The surface our binder covers lies on a DUF6950 domain-containing protein from Alphaproteobacteria, where a helix near the start of the chain meets a patch of strands and loops. Here is that target: MSRAMQLIDYLDAVRAKRFRPGSHDCGMYVAGWVKVATGVDHGERWRGRYRSMAGLTRVMAQDGFASHVDYIASLFPEIPPAVAQVGDLAVCEGSAMGIFASDRVFVLRPDGLGHLSRLKAERAFQI

We begin with this 63-residue helical minibinder: DEEELTPEEKKALEEAREMVKQGKSREEIRKYIVKQLKKHGTNFAFKLYMMVQKIEKELKKKQ

All structures and outcomes here are predictions, and experiments might tell a different story. Each variant is built on the best design so far, the incumbent. Changes are always in the binder, and the residues they touch are the target's.

We start with R30K and Q53R. R30, on the binder's second helix, touches target M5 and forms a salt bridge with D9, while Q53, on the third helix, rests against target R15. Next to the incumbent, this variant is predicted to bind worse. Lysine keeps the bridge but trades M5 for D12, and arginine hydrogen-bonds to the L113 backbone. Altered packing along the target helix may outweigh that bond.

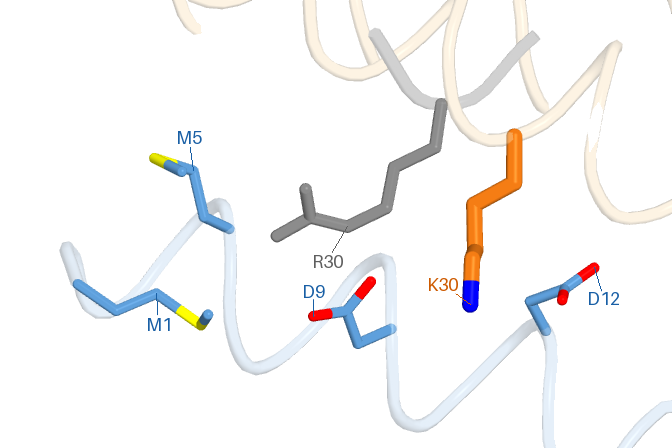
R30K, with the old side chain gray, the new one orange, and target M1, M5, D9 and D12 blue. The close-ups each come from a single predicted structure, whose polar contacts are dashed; the text goes by what most predictions agree on, which may be fewer bonds.

Now take L37G and F46D. L37 touches target M5, and F46 sits among target A4, L7, I8, V86 and A101. According to the prediction, binding is far worse, with no dependable placement of the binder. A charge in that hydrophobic pocket is probably costly, and glycine may also loosen the second helix.

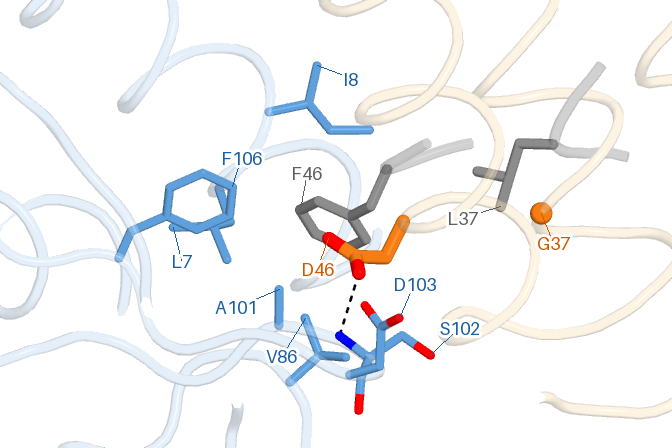
F46D and L37G, with target L7, I8, V86 and A101.

Next come I33L and E56D. I33 lies against target M5, and E56 just grazes target R15. When modeled, the pair appears to impair binding. Aspartate forms a salt bridge with R15, but leucine only brushes M5 and I8, and binder Y49 loses a hydrogen bond to D12. The bridge apparently cannot repay those losses.

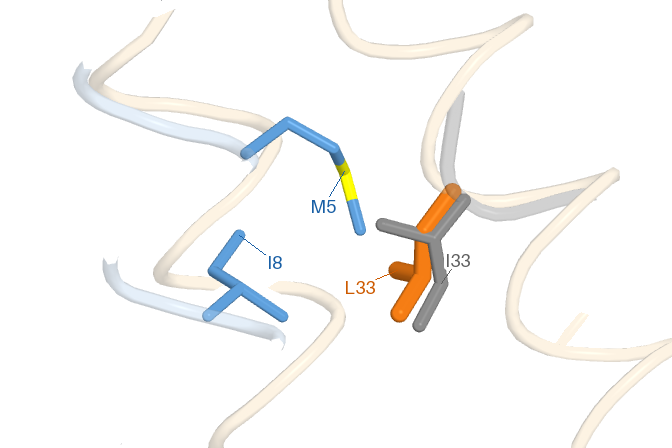
I33L beside target M5 and I8.

F46L replaces the ring in the pocket, and Q53D the glutamine against target R15. Following these changes, the complex shows severely impaired predicted binding, and its arrangement is uncertain. Leucine may fill the pocket poorly, though aspartate, a weak helix former, could share the blame.

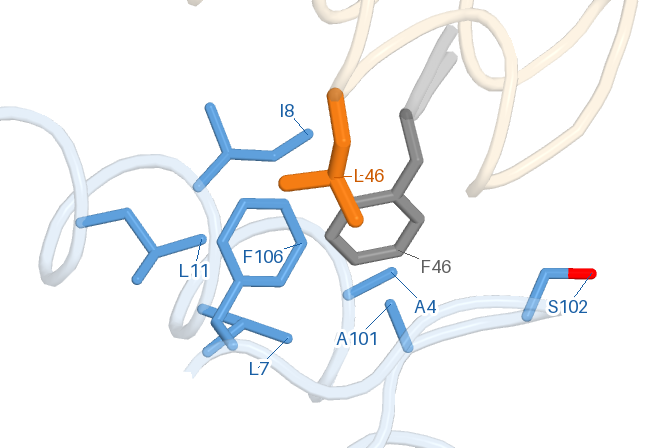
F46L among target A4, L7, I8 and A101.

Consider R30F and Q53M, replacing the partners of target M5 and D9, and of R15. Compared with the incumbent, this variant is expected to bind worse. Phenylalanine lies across I8, D9 and D12, and methionine reaches L113. Trading a salt bridge for a nonpolar ring beside two acids is the likely cost.

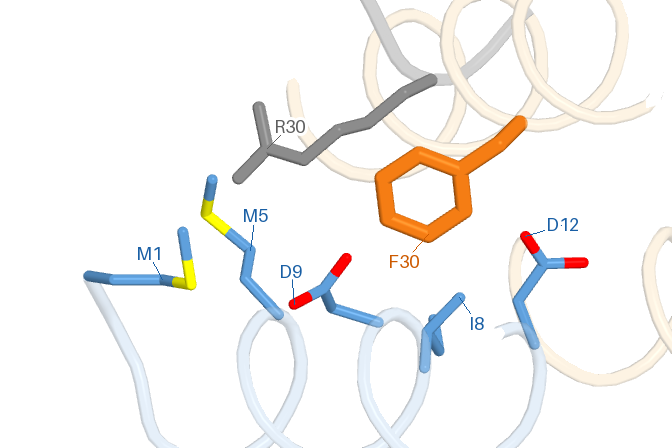
R30F near target M5, I8, D9 and D12.

We turn to L37E and M50I. L37 touches target M5, while M50 lies over strand residues R104, F106 and H115. The prediction has this variant binding better, so both changes carry forward. Glutamate hydrogen-bonds to S2, isoleucine keeps F106 and H115, and binder N43 gains a hydrogen bond to D103. The added polar contacts may help, but we cannot credit either change alone.

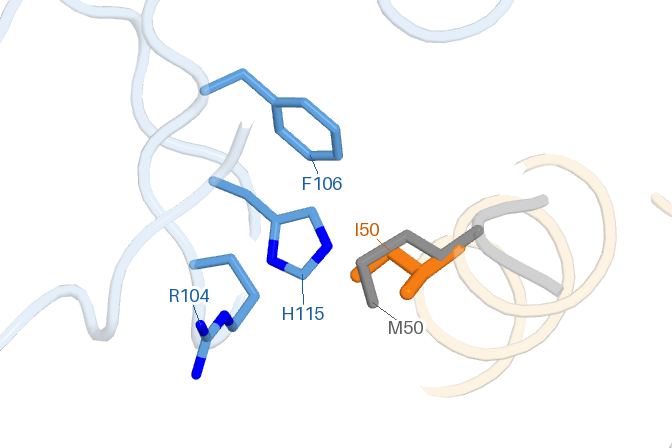
M50I with target R104, F106 and H115.

Now we combine N43D, Y49F, I55T and E56R. N43 hydrogen-bonds to target S102 and D103, and Y49 touches I8 and L11 while hydrogen-bonding to D12. I55 has no lasting contact, and E56 now pairs with R15. In the model, this set appears to leave binding about the same, and the incumbent stays. Aspartate keeps only S102, phenylalanine gives up the hydrogen bonds and gains F106, and arginine pairs with D12. Gains and losses may cancel.

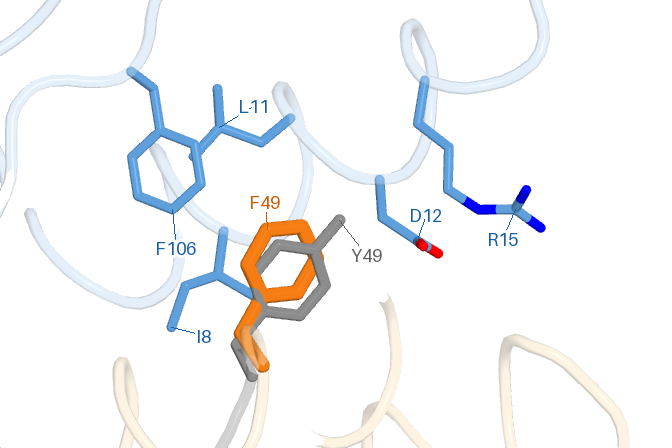
Y49F among target I8, L11, D12 and F106.

Next are K39R, at a position without steady target contact, and Q53M, where glutamine leans on target R15. Following these changes, predicted binding improves, and both are kept. Arginine remains unengaged, while methionine spans R15, F106 and L113, and binder Y49 gains a hydrogen bond to R15. The broader hydrophobic contact probably helps, which suggests R30F was the earlier liability.

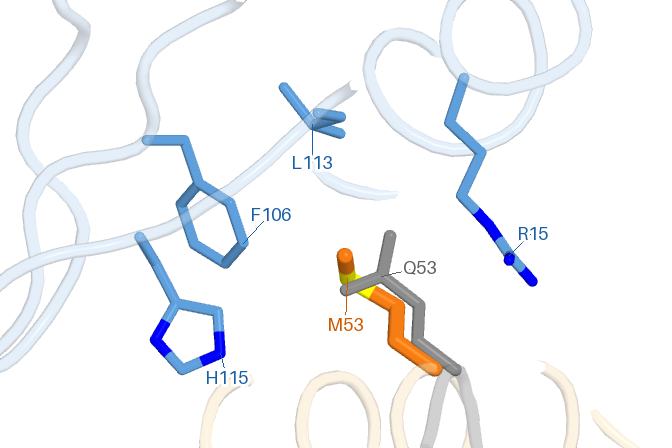
Q53M with target R15, F106, L113 and H115.

F46Y adds a hydroxyl to the pocket ring, and M53D replaces the methionine against target R15, F106 and L113. Beside the incumbent, this variant is computed to bind far worse, with no trustworthy arrangement to inspect. Both changes bring polar groups to largely nonpolar surroundings, so either could be responsible.

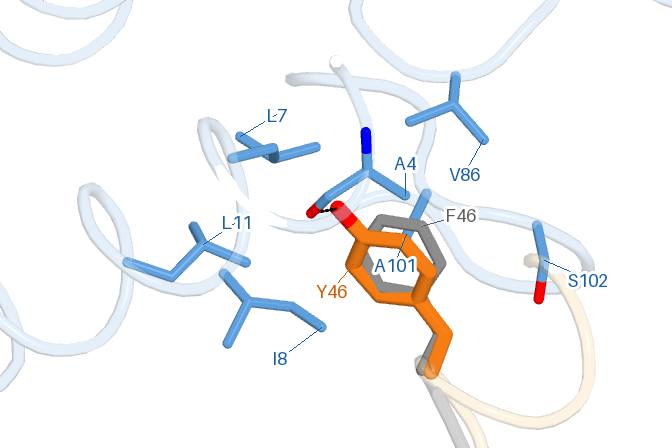
F46Y among target A4, L7, I8, V86 and A101.

What about E37D and F46M? E37 hydrogen-bonds to target S2, and F46 occupies the pocket. According to the prediction, binding is much worse. Aspartate keeps S2, and methionine retains A4, L7, I8 and A101 but misses V86. Binder N43 also loses its hydrogen bond to S102. A flexible chain may be a poor substitute for a broad, rigid ring.

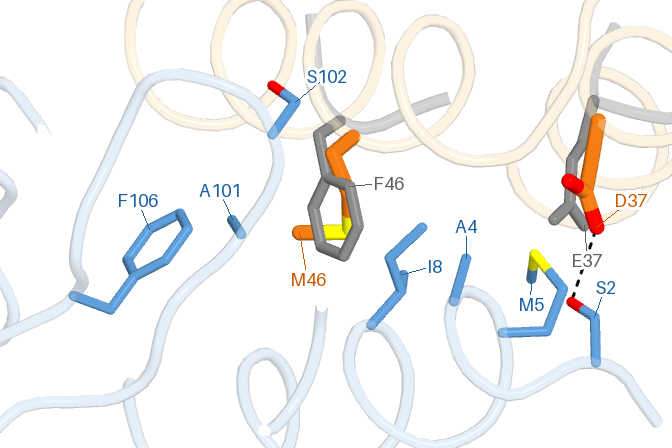
F46M and E37D, with target S2, A4, I8 and A101.

We pair E37D with F46W, again altering the partner of target S2 and the pocket residue. As modeled, this appears to impair binding greatly, and the binder cannot be placed reliably. Tryptophan may be too bulky, although E37D is never tested alone.

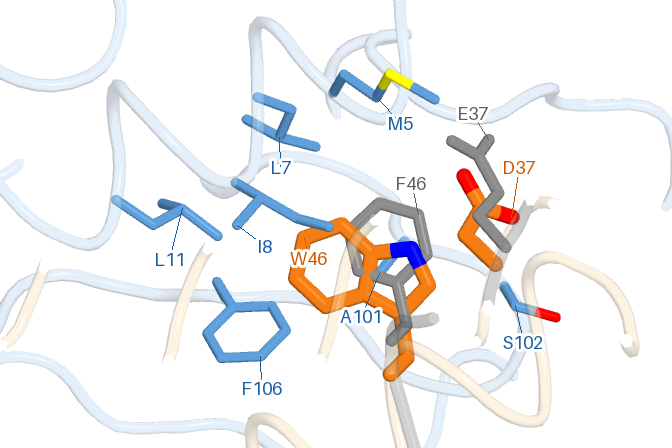
F46W and E37D, with target M5, L7, I8 and A101.

Now come T42S, Y49M, V52A and E56K. T42 touches target A4, and Y49 covers I8 and L11 while hydrogen-bonding to D12 and R15. V52 skims R15, and E56 pairs with it. After these changes, the complex shows far weaker predicted binding. Serine only grazes A4 and V86, methionine keeps just I8 and L11, alanine loses contact, and lysine brings positive charge near R15. Thinner packing probably matters, since an earlier variant tolerates a positive charge at binder position 56.

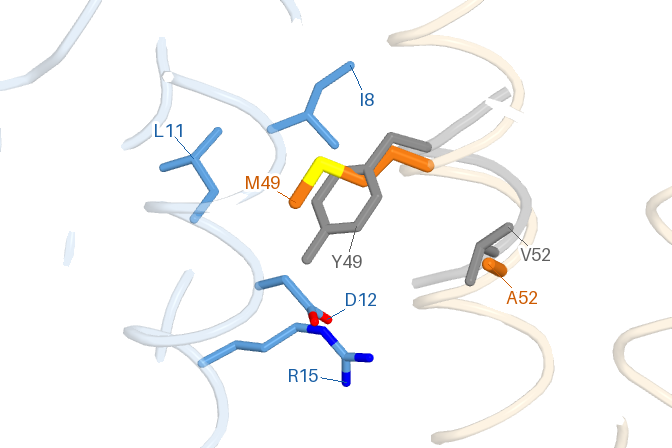
Y49M and V52A, with target I8, L11, D12 and R15.

Take D1S, E14A, V34A and Y49F. Binder D1 and E14 make no regular contact, V34 touches target M5, and Y49 meets I8, L11, D12 and R15. Next to the incumbent, this variant is predicted to bind better, and all four changes carry forward. A34 still touches M5, and F49 sheds the hydrogen bonds but reaches F106. Binder F46 also gains F106, and binder R26 hydrogen-bonds to the D12 backbone. An aromatic cluster may help, though Y49F brings no net gain in its earlier combination.

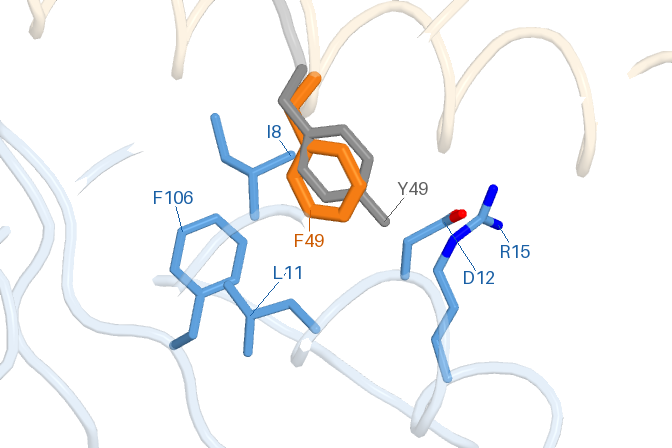
Y49F with target I8, L11, D12, R15 and F106.

Here we have E37S, N43Y, A45L and E56Y. E37 hydrogen-bonds to target S2, and N43 to S102 and D103, while A45 brushes I8 and E56 pairs with R15. The prediction puts binding far below the incumbent's. Serine now touches M5, Y43 meets D103, leucine meets M5 and I8, and Y56 leans on R15. The lost hydrogen bonds and salt bridge may explain it, as might crowding by leucine.

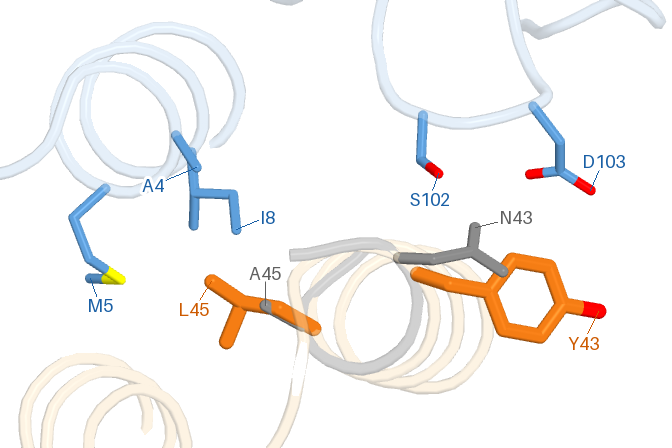
N43Y and A45L, with target M5, I8, S102 and D103.

E4D alters a binder loop residue with no steady partner, and N43D the asparagine bonded to target S102 and D103. Modeled together, they appear to leave binding essentially unaffected, so the incumbent stays. Aspartate holds S102 but loses D103, suggesting that the latter bond is dispensable.

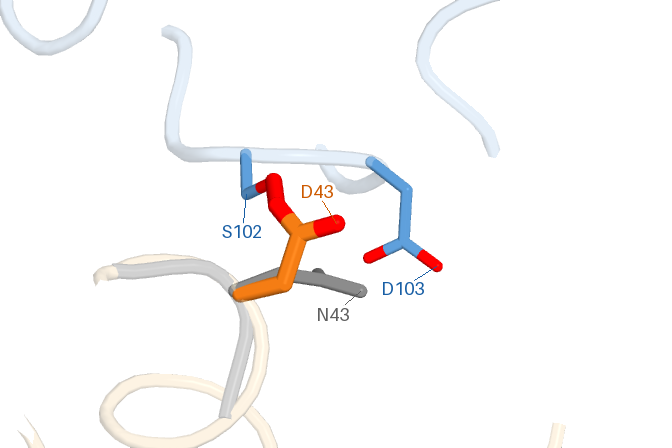
N43D beside target S102 and D103.

Now N43D comes with K10R, E56R and K61A. N43 bonds to target S102 and D103, E56 pairs with R15, and neither lysine has a steady partner. Following these changes, predicted binding is about unchanged, and none is kept. Aspartate retains S102, and R56 sits near the like charge of R15. A new salt bridge from binder K47 to D103 may compensate.

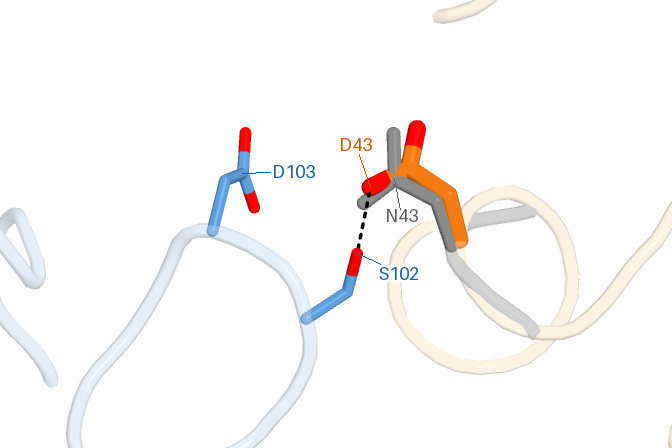
N43D with target residues S102 and D103.

Consider R30Y, A45P, F46L and F49V. R30 engages target M5 and D9, A45 grazes I8, F46 fills the pocket, and F49 covers I8, L11, D12 and F106. Against the incumbent, this variant is expected to bind far worse, and its placement is unresolved. Shrinking both aromatic residues, removing a salt bridge and putting proline in a helix could each contribute.

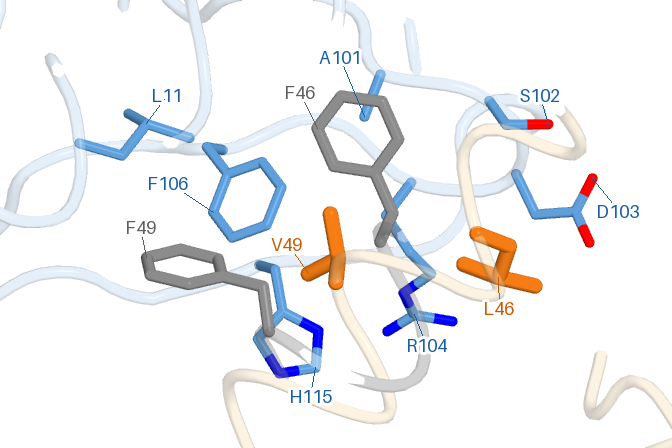
F46L and F49V, laid onto the earlier design's pose, with target L11, A101, F106 and H115.

The best design overall therefore carries D1S, E14A, V34A, L37E, K39R, Y49F, M50I and Q53M. It is predicted to bind far better than the start, through a confidently modeled interface. Its sequence is: SEEELTPEEKKALAEAREMVKQGKSREEIRKYIAKQEKRHGTNFAFKLFIMVMKIEKELKKKQ

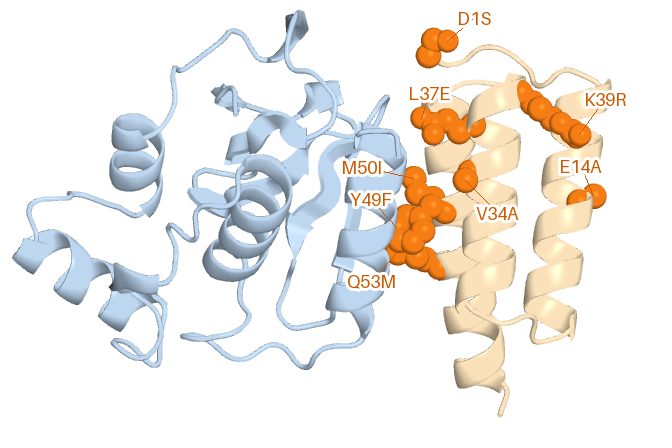
The final complex, with the target pale blue, the binder pale orange, and side chains that differ from the start as orange spheres.

So what does this target want? The predictions favor a hydrophobic face on the binder's third helix, with F46 in the pocket, F49 beside it, and I50 and M53 against the strands, all touching target F106. Around that face they favor polar partners: binder R26 for target D12, R30 for D9, E37 for S2, and asparagine or aspartate at 43 for S102. Binder I33 and A34 cover target M5, while position 56 appears tolerant of either charge.

Because the changes come in groups, individual roles remain inferences. Still, every variant that replaces F46 fares far worse. The predictions also disfavor variants that replace R30, put aspartate at 53, remove the ring at 49, or trade several polar contacts at the rim for bulk.